# Residue Replacements in a Minibinder against a DUF2513 Domain-Containing Protein

The target was a DUF2513 domain-containing protein from Pseudomonas, and the binder was a minibinder of 66 residues.

Target sequence: MLREKHVAKKLIELLIANDEFGSGIDKEKIRTLFVKNIEAAGGVVPLFSGNIVDYHIHLLETAGYVRVTINPNNRGFDRICATWSGHDYVGQ

Starting binder sequence: HLSEEEKDKIVIAALAIKLTAVAILNQLRQAQENGEVEDEEEAEEIMEIAEEIIEKSQEIIDIVEA

In silico complex, binder last:
Amino acid sequence: MLREKHVAKKLIELLIANDEFGSGIDKEKIRTLFVKNIEAAGGVVPLFSGNIVDYHIHLLETAGYVRVTINPNNRGFDRICATWSGHDYVGQ
Amino acid sequence: HLSEEEKDKIVIAALAIKLTAVAILNQLRQAQENGEVEDEEEAEEIMEIAEEIIEKSQEIIDIVEA
Repeated sequence: MLREKHVAKKLIELLIANDEFGSGIDKEKIRTLFVKNIEAAGGVVPLFSGNIVDYHIHLLETAGYVRVTINPNNRGFDRICATWSGHDYVGQ
Repeated sequence: HLSEEEKDKIVIAALAIKLTAVAILNQLRQAQENGEVEDEEEAEEIMEIAEEIIEKSQEIIDIVEA
């Protein structure tokens, strides 16, 4: 699976915009927001959109742009929080 | 004359098209590696179309963001 810069940027933007209290949001919510953002633009949701999101969250984590708190009972509830560098990456 | 909001929508729609074409390409590559392709010529033709879609959708993104 290839890294897509526009996916990575969009995910952090959605994360920051929807993290009301700064404690992060769960991975399943980010997946839903990504799909809704595509649908709102009149786009067609890509095949394997969940895998695409998961892959880019992993890349963002390895780059230090997000912090992931693992939910051992359900990985869809892993909590994703933007770091200081993550905010800089999208020009905040 | 496009607003920043209109530009963002075009980029996201083009990105979604690109991602679908990438998924098709990856599925066909995986099927070829697994020996699951019945018609190799048809698979290669579909992969060429997917690659063209990837290129064109990226061109749209580049134009809008220029």

The structures and the binding outcomes described here were all computed, the outcomes being estimated from predicted interfaces, and none of them has been measured.

1. The first step tested tyrosine in place of the binder's Lys9, on the first helix. The replacement came out behind in the prediction, and the starting design remained the current lead. Lys9 had lain against the target's Ala41, a small residue that offers a shallow surface. The model could not settle the tyrosine side chain in any dependable position, so that contact was no longer assured. A likely reason is that a rigid aromatic ring was harder to accommodate here than the slim, flexible chain of lysine.

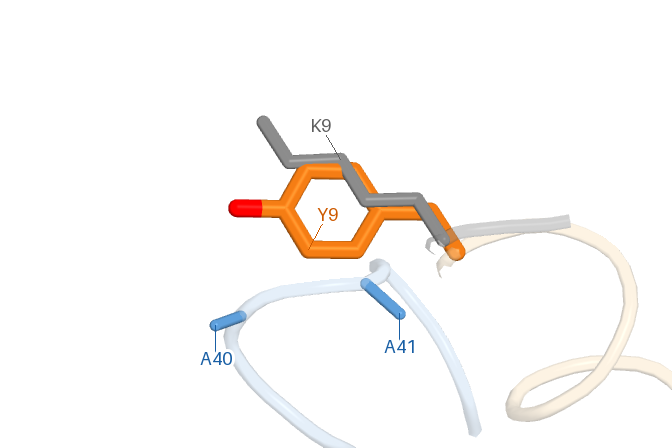
Close-up of tyrosine in place of the binder's Lys9, with the old side chain in gray, the new one in orange, and the target's Ala40 and Ala41 in blue. Here and below, any dashes link polar atoms that lie close in one sampled model; the text counts only contacts that most of the models share.

2. The second step made two replacements together on the first helix: serine in place of Ala13 and threonine in place of Leu19. The pair was predicted to bind more weakly than the current lead, which was kept. In the lead, the binder's Ala13 had made only slight contact with the target's Ala41 and Gly43, whereas Leu19 had sat against Val7, Pro46 and Ile52 of the target. Neither new side chain was placed with confidence. Threonine is smaller and more polar than leucine, so it may have filled the greasy surroundings of position 19 less well. Because the two changes were made together, the loss cannot be assigned to either one.

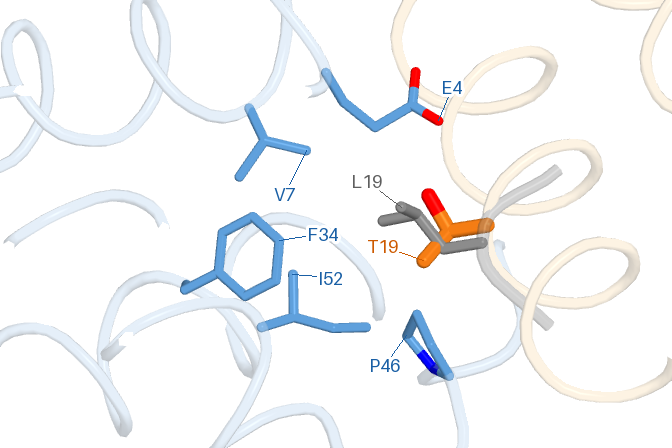
Close-up of threonine in place of the binder's Leu19, shown with the target's Glu4, Val7, Phe34, Pro46 and Ile52.

3. The third step placed threonine in place of the binder's Ile12, again on the first helix. Predicted affinity increased, and the threonine design became the current lead. Ile12 had rested on the target's Lys10, Ile38 and Ala41. Thr12 kept its contact with Ile38 and Ala41, gave up the packing on Lys10, and met Asn37 instead. One change elsewhere looked unhelpful: the binder's Asp8 now lay close to the target's Glu13, which carries the same negative charge. The gain may reflect the mixed character of the site, where a side chain with both a methyl and a hydroxyl group can suit polar and nonpolar neighbors alike.

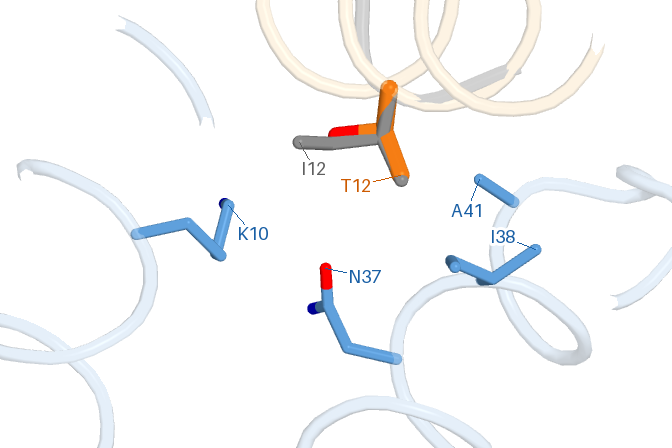
Close-up of threonine in place of the binder's Ile12, shown with the target's Lys10, Asn37, Ile38 and Ala41.

4. The fourth step returned to position 13 of the binder, with phenylalanine in place of Ala13. This replacement was expected to help by a large margin, and it was carried forward into the current lead. The alanine had made little more than passing contact with the target's Ala41 and Gly43. The phenylalanine ring instead lay firmly against Gly42 and Gly43 in a loop of the target. Glycine has no side chain, so these two residues probably left room for a broad nonpolar ring to cover them. The binder's Thr12 also gained a hydrogen bond to the target's Lys10 in the new model.

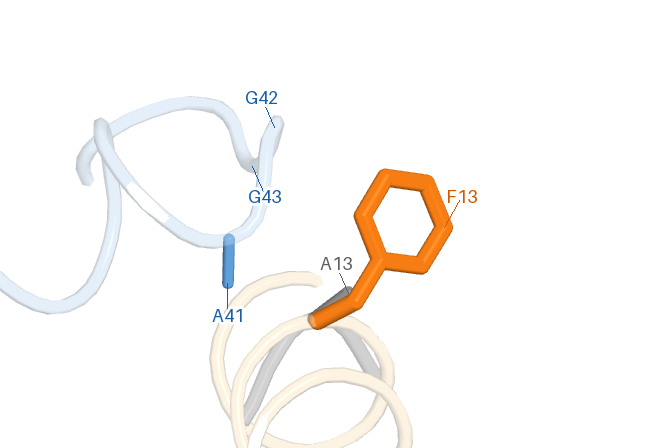
Close-up of phenylalanine in place of the binder's Ala13, shown with the target's Ala41, Gly42 and Gly43.

5. The fifth step moved to the second helix of the binder, with phenylalanine in place of Glu65. It was predicted to bind far more weakly, and the current lead was left unchanged. Glu65 had both hydrogen-bonded to the target's His6 and packed against it. Phe65 still packed against His6 but could not form the hydrogen bond, and the bond between the binder's Thr12 and the target's Lys10 also disappeared from the model. A large nonpolar ring may simply have been a poor match for this position, although the contacts alone do not account for so large a drop.

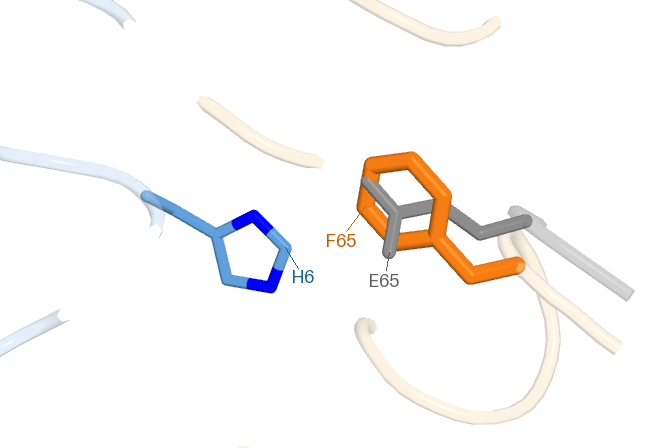
Close-up of phenylalanine in place of the binder's Glu65, shown with the target's His6.

6. The sixth step put arginine in place of the binder's Val22, on the first helix. The replacement came out ahead in the prediction, and arginine was retained in the current lead. Val22 had made no lasting contact with the target. Arg22 packed against the target's Leu2, near the start of the target chain, and the binder's Thr20 now also packed on Pro46. The simplest inference is one of length: arginine could reach a surface that valine was too short to touch. No charged partner for it appeared among the contacts.

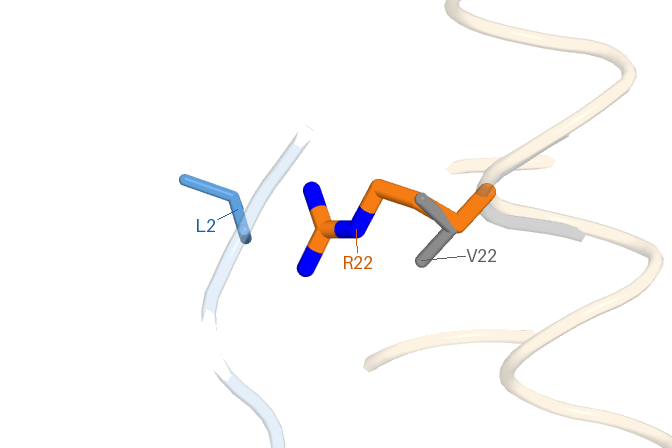
Close-up of arginine in place of the binder's Val22, shown with the target's Leu2.

7. The seventh step combined threonine in place of Leu19 with glutamate in place of Gln27, both on the binder's first helix. Predicted affinity decreased sharply, and neither replacement was kept. In the current lead, Leu19 had packed against Glu4, Val7, Pro46 and Ile52 of the target, and Gln27 had packed on Phe48. Neither Thr19 nor Glu27 took up a position the model could support with confidence. The loss of leucine's nonpolar bulk may have contributed, as it may have when the same threonine was tried beside Ser13. Here too a second replacement was present, so the share due to each stays unknown.

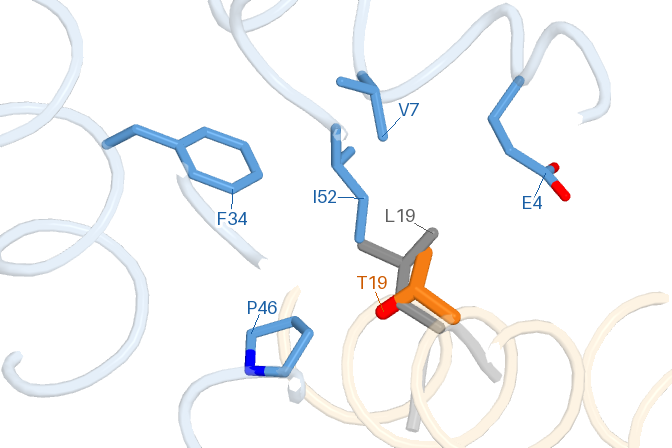
Close-up of threonine in place of the binder's Leu19, shown with the target's Glu4, Val7, Phe34, Pro46 and Ile52.

8. The eighth step tried methionine in place of the binder's Ala16, on the first helix. It was expected to hurt, and severely, so the current lead kept its alanine. Ala16 had packed neatly on the target's Ile38. The longer methionine side chain found no reliable placement in the model. The space between the helix and the target was probably too tight at this point for the additional bulk, even though methionine is flexible and nonpolar.

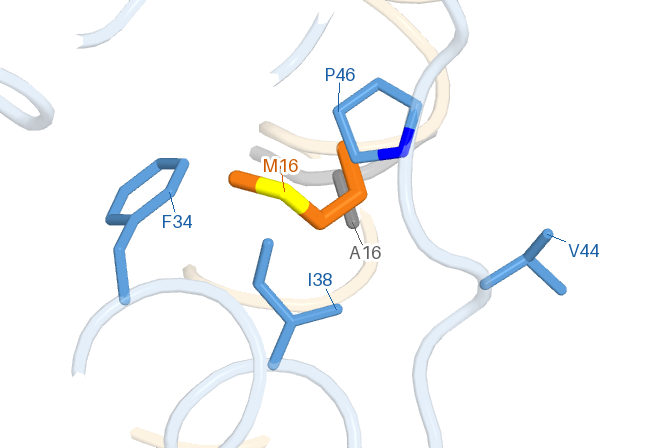
Close-up of methionine in place of the binder's Ala16, shown with the target's Phe34, Ile38, Val44 and Pro46.

9. The ninth step went the other way at the same position, with glycine in place of Ala16. This too was predicted to bind more weakly, and alanine stayed in the current lead. The packing of Ala16 on the target's Ile38 gave way to faint contact between Gly16 and the target's Ile38, Val44 and Pro46. The binder's Ala23 also lost its packing on the target's Phe48. Removing the methyl group probably left too little side chain to hold the surface.

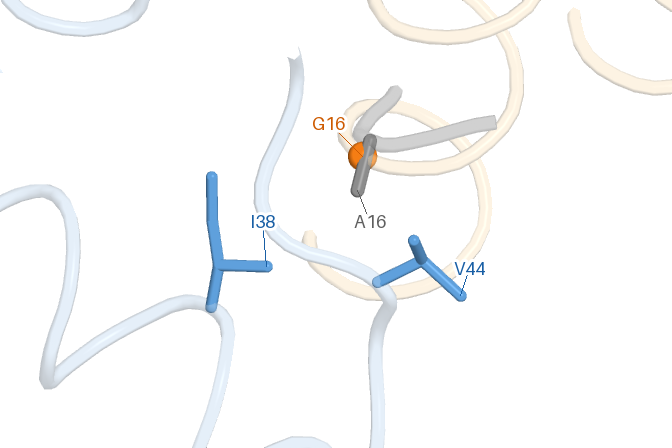
Close-up of glycine in place of the binder's Ala16, shown with the target's Ile38 and Val44.

10. The tenth step exchanged one aromatic residue for another, with tryptophan in place of the binder's Phe13. The replacement fell far behind in the prediction, and Phe13 remained in the current lead. Phenylalanine had packed against the target's Gly42 and Gly43, but the model gave tryptophan no position it could trust. Both side chains are aromatic, so aromaticity alone was evidently not enough. The larger double ring may have exceeded the room available.

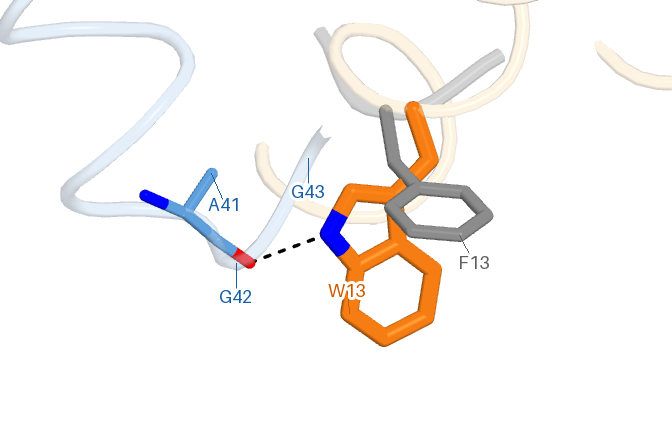
Close-up of tryptophan in place of the binder's Phe13, shown with the target's Ala41, Gly42 and Gly43.

11. The eleventh step introduced two glutamates on the first helix, one in place of the binder's Ile17 and one in place of Ala23. Together they were predicted to bind more tightly, and both entered the current lead. Position 17 had no steady contact with the target before or after the change. At position 23, alanine had packed only on the target's Phe48, whereas Glu23 packed on Pro46, Leu47 and Phe48, and its side chain hydrogen-bonded to the backbone of Leu47 and Phe48. The binder's Thr20 gained packing on Val44, while Gln27 lost its packing on Phe48. The new polar contacts offer a plausible reason for the gain, but this step alone could not separate the two glutamates.

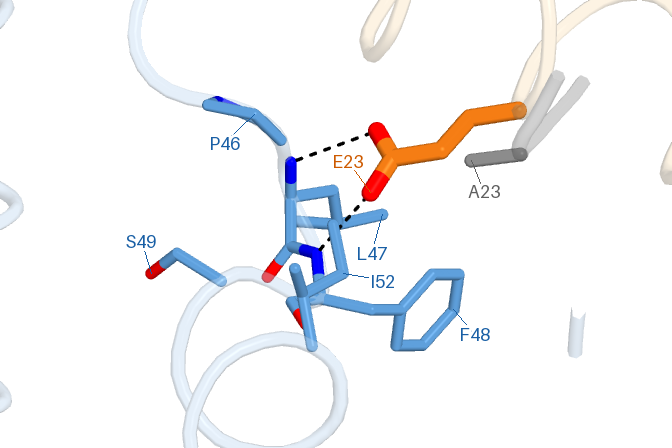
Close-up of glutamate in place of the binder's Ala23, shown with the target's Pro46, Leu47, Phe48, Ser49 and Ile52.

12. The twelfth step placed phenylalanine in place of the binder's Glu23. Predicted affinity decreased, and the current lead kept its glutamate. Phe23 still packed on the target's Leu47 and Phe48, but the contact with Pro46 and both hydrogen bonds to the loop backbone were gone. The binder's Thr20 also lost its packing on Val44 and Pro46, while the binder's Lys9 gained packing on the target's Ala41. A nonpolar ring cannot replace the hydrogen bonds of a carboxylate, which may explain why its remaining packing did not compensate.

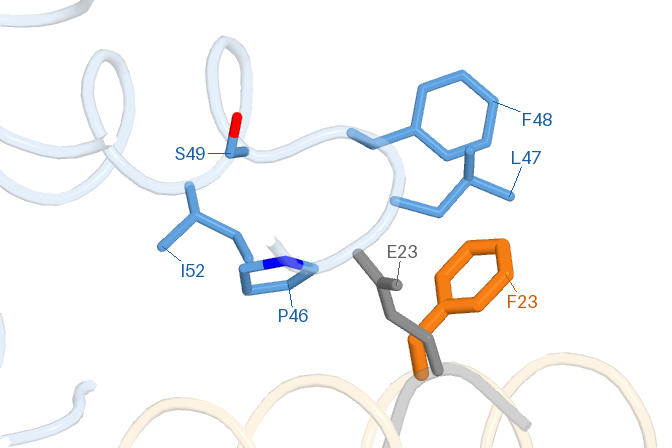
Close-up of phenylalanine in place of the binder's Glu23, shown with the target's Pro46, Leu47, Phe48, Ser49 and Ile52.

13. The thirteenth step restored the original residue at that position, with alanine in place of Glu23, while Glu17 stayed. It was predicted to bind more weakly, and the current lead was again unchanged. Ala23 only brushed the target's Leu47 and Phe48, the hydrogen bonds were absent, and the binder's Thr20 lost its packing on Val44. Since nothing else was altered, this comparison indicates that Glu23 itself contributed to the predicted strength of the lead. Alanine is probably too short, and lacks the polar group, to hold this loop.

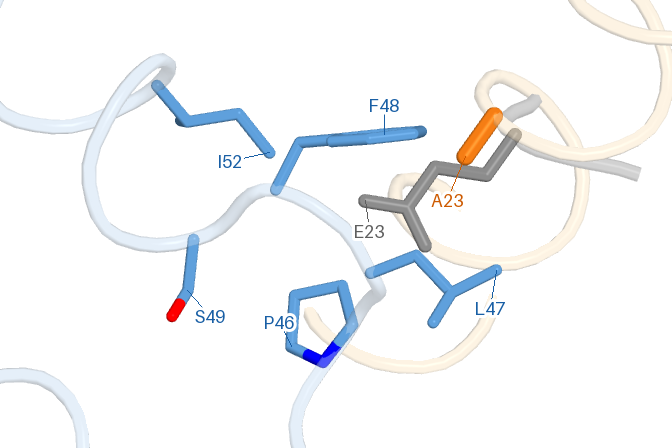
Close-up of alanine in place of the binder's Glu23, shown with the target's Pro46, Leu47, Phe48, Ser49 and Ile52.

14. The fourteenth step put glycine in place of the binder's Leu15, on the first helix. The prediction scarcely moved, and the current lead was retained. Leu15 had packed on the target's His6 and Val7, while Gly15 made only marginal contact with His6. The binder's Glu65 also lost its hydrogen bond to His6 and its packing there. Against these losses, the binder's Thr12 gained a hydrogen bond to Asn37 and Leu19 gained packing on His6. The new contacts may have offset the old ones.

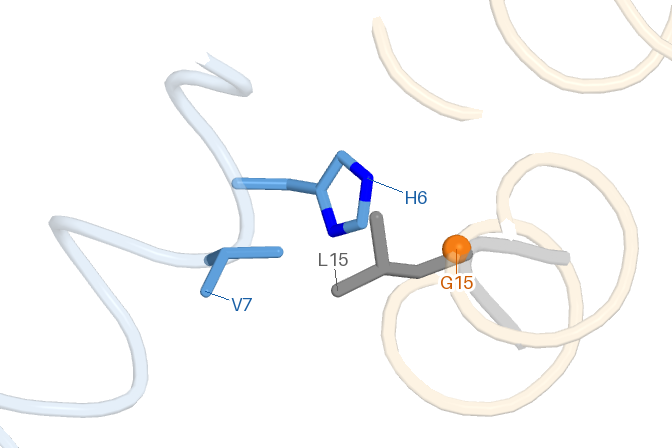
Close-up of glycine in place of the binder's Leu15, shown with the target's His6 and Val7.

15. The fifteenth step joined arginine in place of the binder's Lys18, on the first helix, with leucine in place of Ile61, on the second. The pair came out behind in the prediction, and neither was adopted. The contacts do not explain why. Arg18 preserved both the packing and the salt bridge that Lys18 had made with the target's Glu4, as its positive charge would allow. Leu61 still packed on His6, and the binder's Thr12 even gained a hydrogen bond to Asn37. The two replacements were not separated.

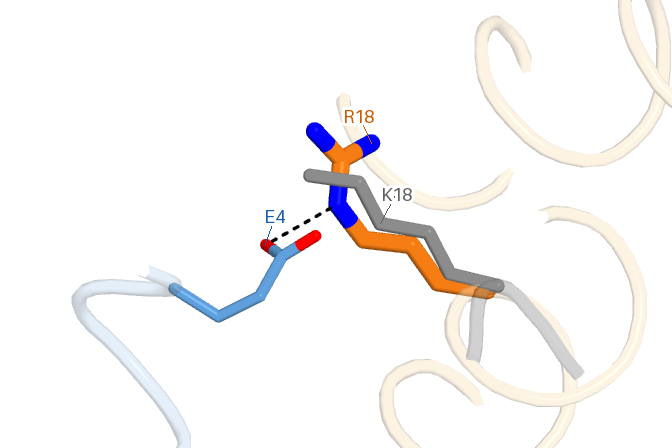
Close-up of arginine in place of the binder's Lys18, shown with the target's Glu4.

16. The sixteenth step revisited the second helix, with threonine in place of the binder's Glu65. Its predicted affinity was about level with that of the current lead, which was kept. In the lead, Glu65 hydrogen-bonded to the target's His6, packed on it, and formed a salt bridge with the target's Lys9. Thr65 kept only the packing on His6. The polar contacts of glutamate therefore appeared dispensable in the prediction, perhaps because a small side chain could still sit comfortably beside the histidine.

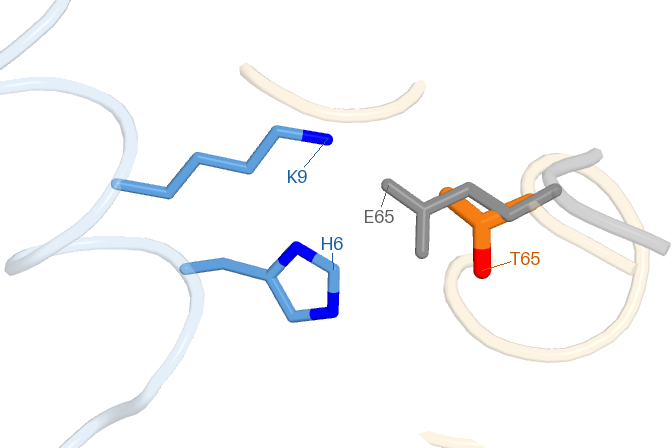
Close-up of threonine in place of the binder's Glu65, shown with the target's His6 and Lys9.

17. The seventeenth step tested methionine in place of the binder's Ile61, on the second helix. No clear difference was predicted, and isoleucine stayed in the current lead. Met61 packed on the target's His6 as Ile61 had done, although the binder's Glu65 lost its own packing on that residue. Both side chains are nonpolar and of similar size, which may be why the exchange was tolerated.

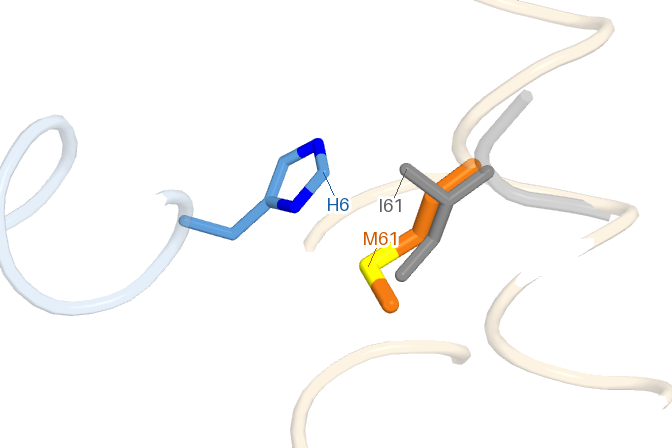
Close-up of methionine in place of the binder's Ile61, shown with the target's His6.

The overall best was the design reached at the eleventh step. It carried Thr12, Phe13, Glu17, Arg22 and Glu23, and was predicted to bind far more tightly than the starting design.

Final binder sequence: HLSEEEKDKIVTFALAEKLTAREILNQLRQAQENGEVEDEEEAEEIMEIAEEIIEKSQEIIDIVEA

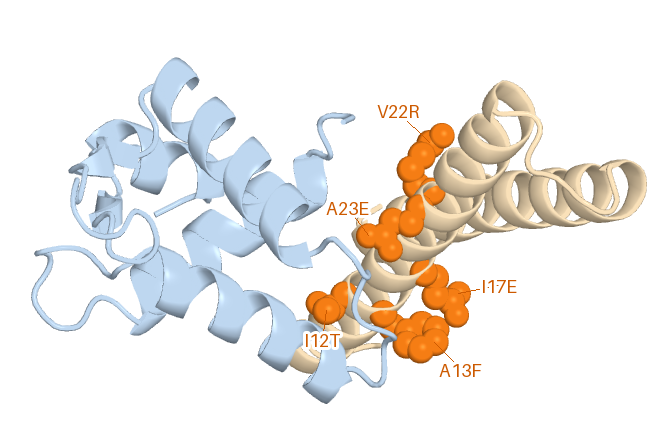
The whole final complex, with the target in pale blue, the binder in pale orange, and the side chains that differ from the start as orange spheres.

What this target wants from a binder, so far as the predictions show, is a first helix whose side chains are matched closely in size and polarity to their neighbors. At position 13, facing the target's Gly42 and Gly43, the predictions favored phenylalanine, with alanine too small and tryptophan apparently too large. At position 16, beside Ile38, they favored alanine over both the smaller glycine and the bulkier methionine. At position 23, beside the loop from Pro46 to Phe48, they favored glutamate, which could pack and also hydrogen-bond to the backbone; neither alanine nor phenylalanine matched it.

Other preferences rest on less evidence. Threonine was favored over isoleucine at position 12, near Asn37 and Ile38, and arginine over valine at position 22, where it reached Leu2. Lysine was favored over tyrosine at position 9 in the starting design. Leucine at position 19 seems worth keeping for its packing on Val7, Pro46 and Ile52, but threonine there was only ever tested alongside another replacement. The value of Glu17 was likewise never isolated, and it made no steady contact.

Around the target's His6, the predictions were more permissive. Glycine at position 15, threonine at position 65 and methionine at position 61 each left the outcome about level, whereas phenylalanine at position 65 was strongly disfavored in an earlier lead. A positive charge at position 18 can pair with Glu4, though the test of arginine there was clouded by its partner at position 61. The predictions therefore advise against oversized side chains at positions 13 and 16, and against giving up the polar group at position 23. They also caution that keeping a contact does not guarantee keeping the predicted affinity.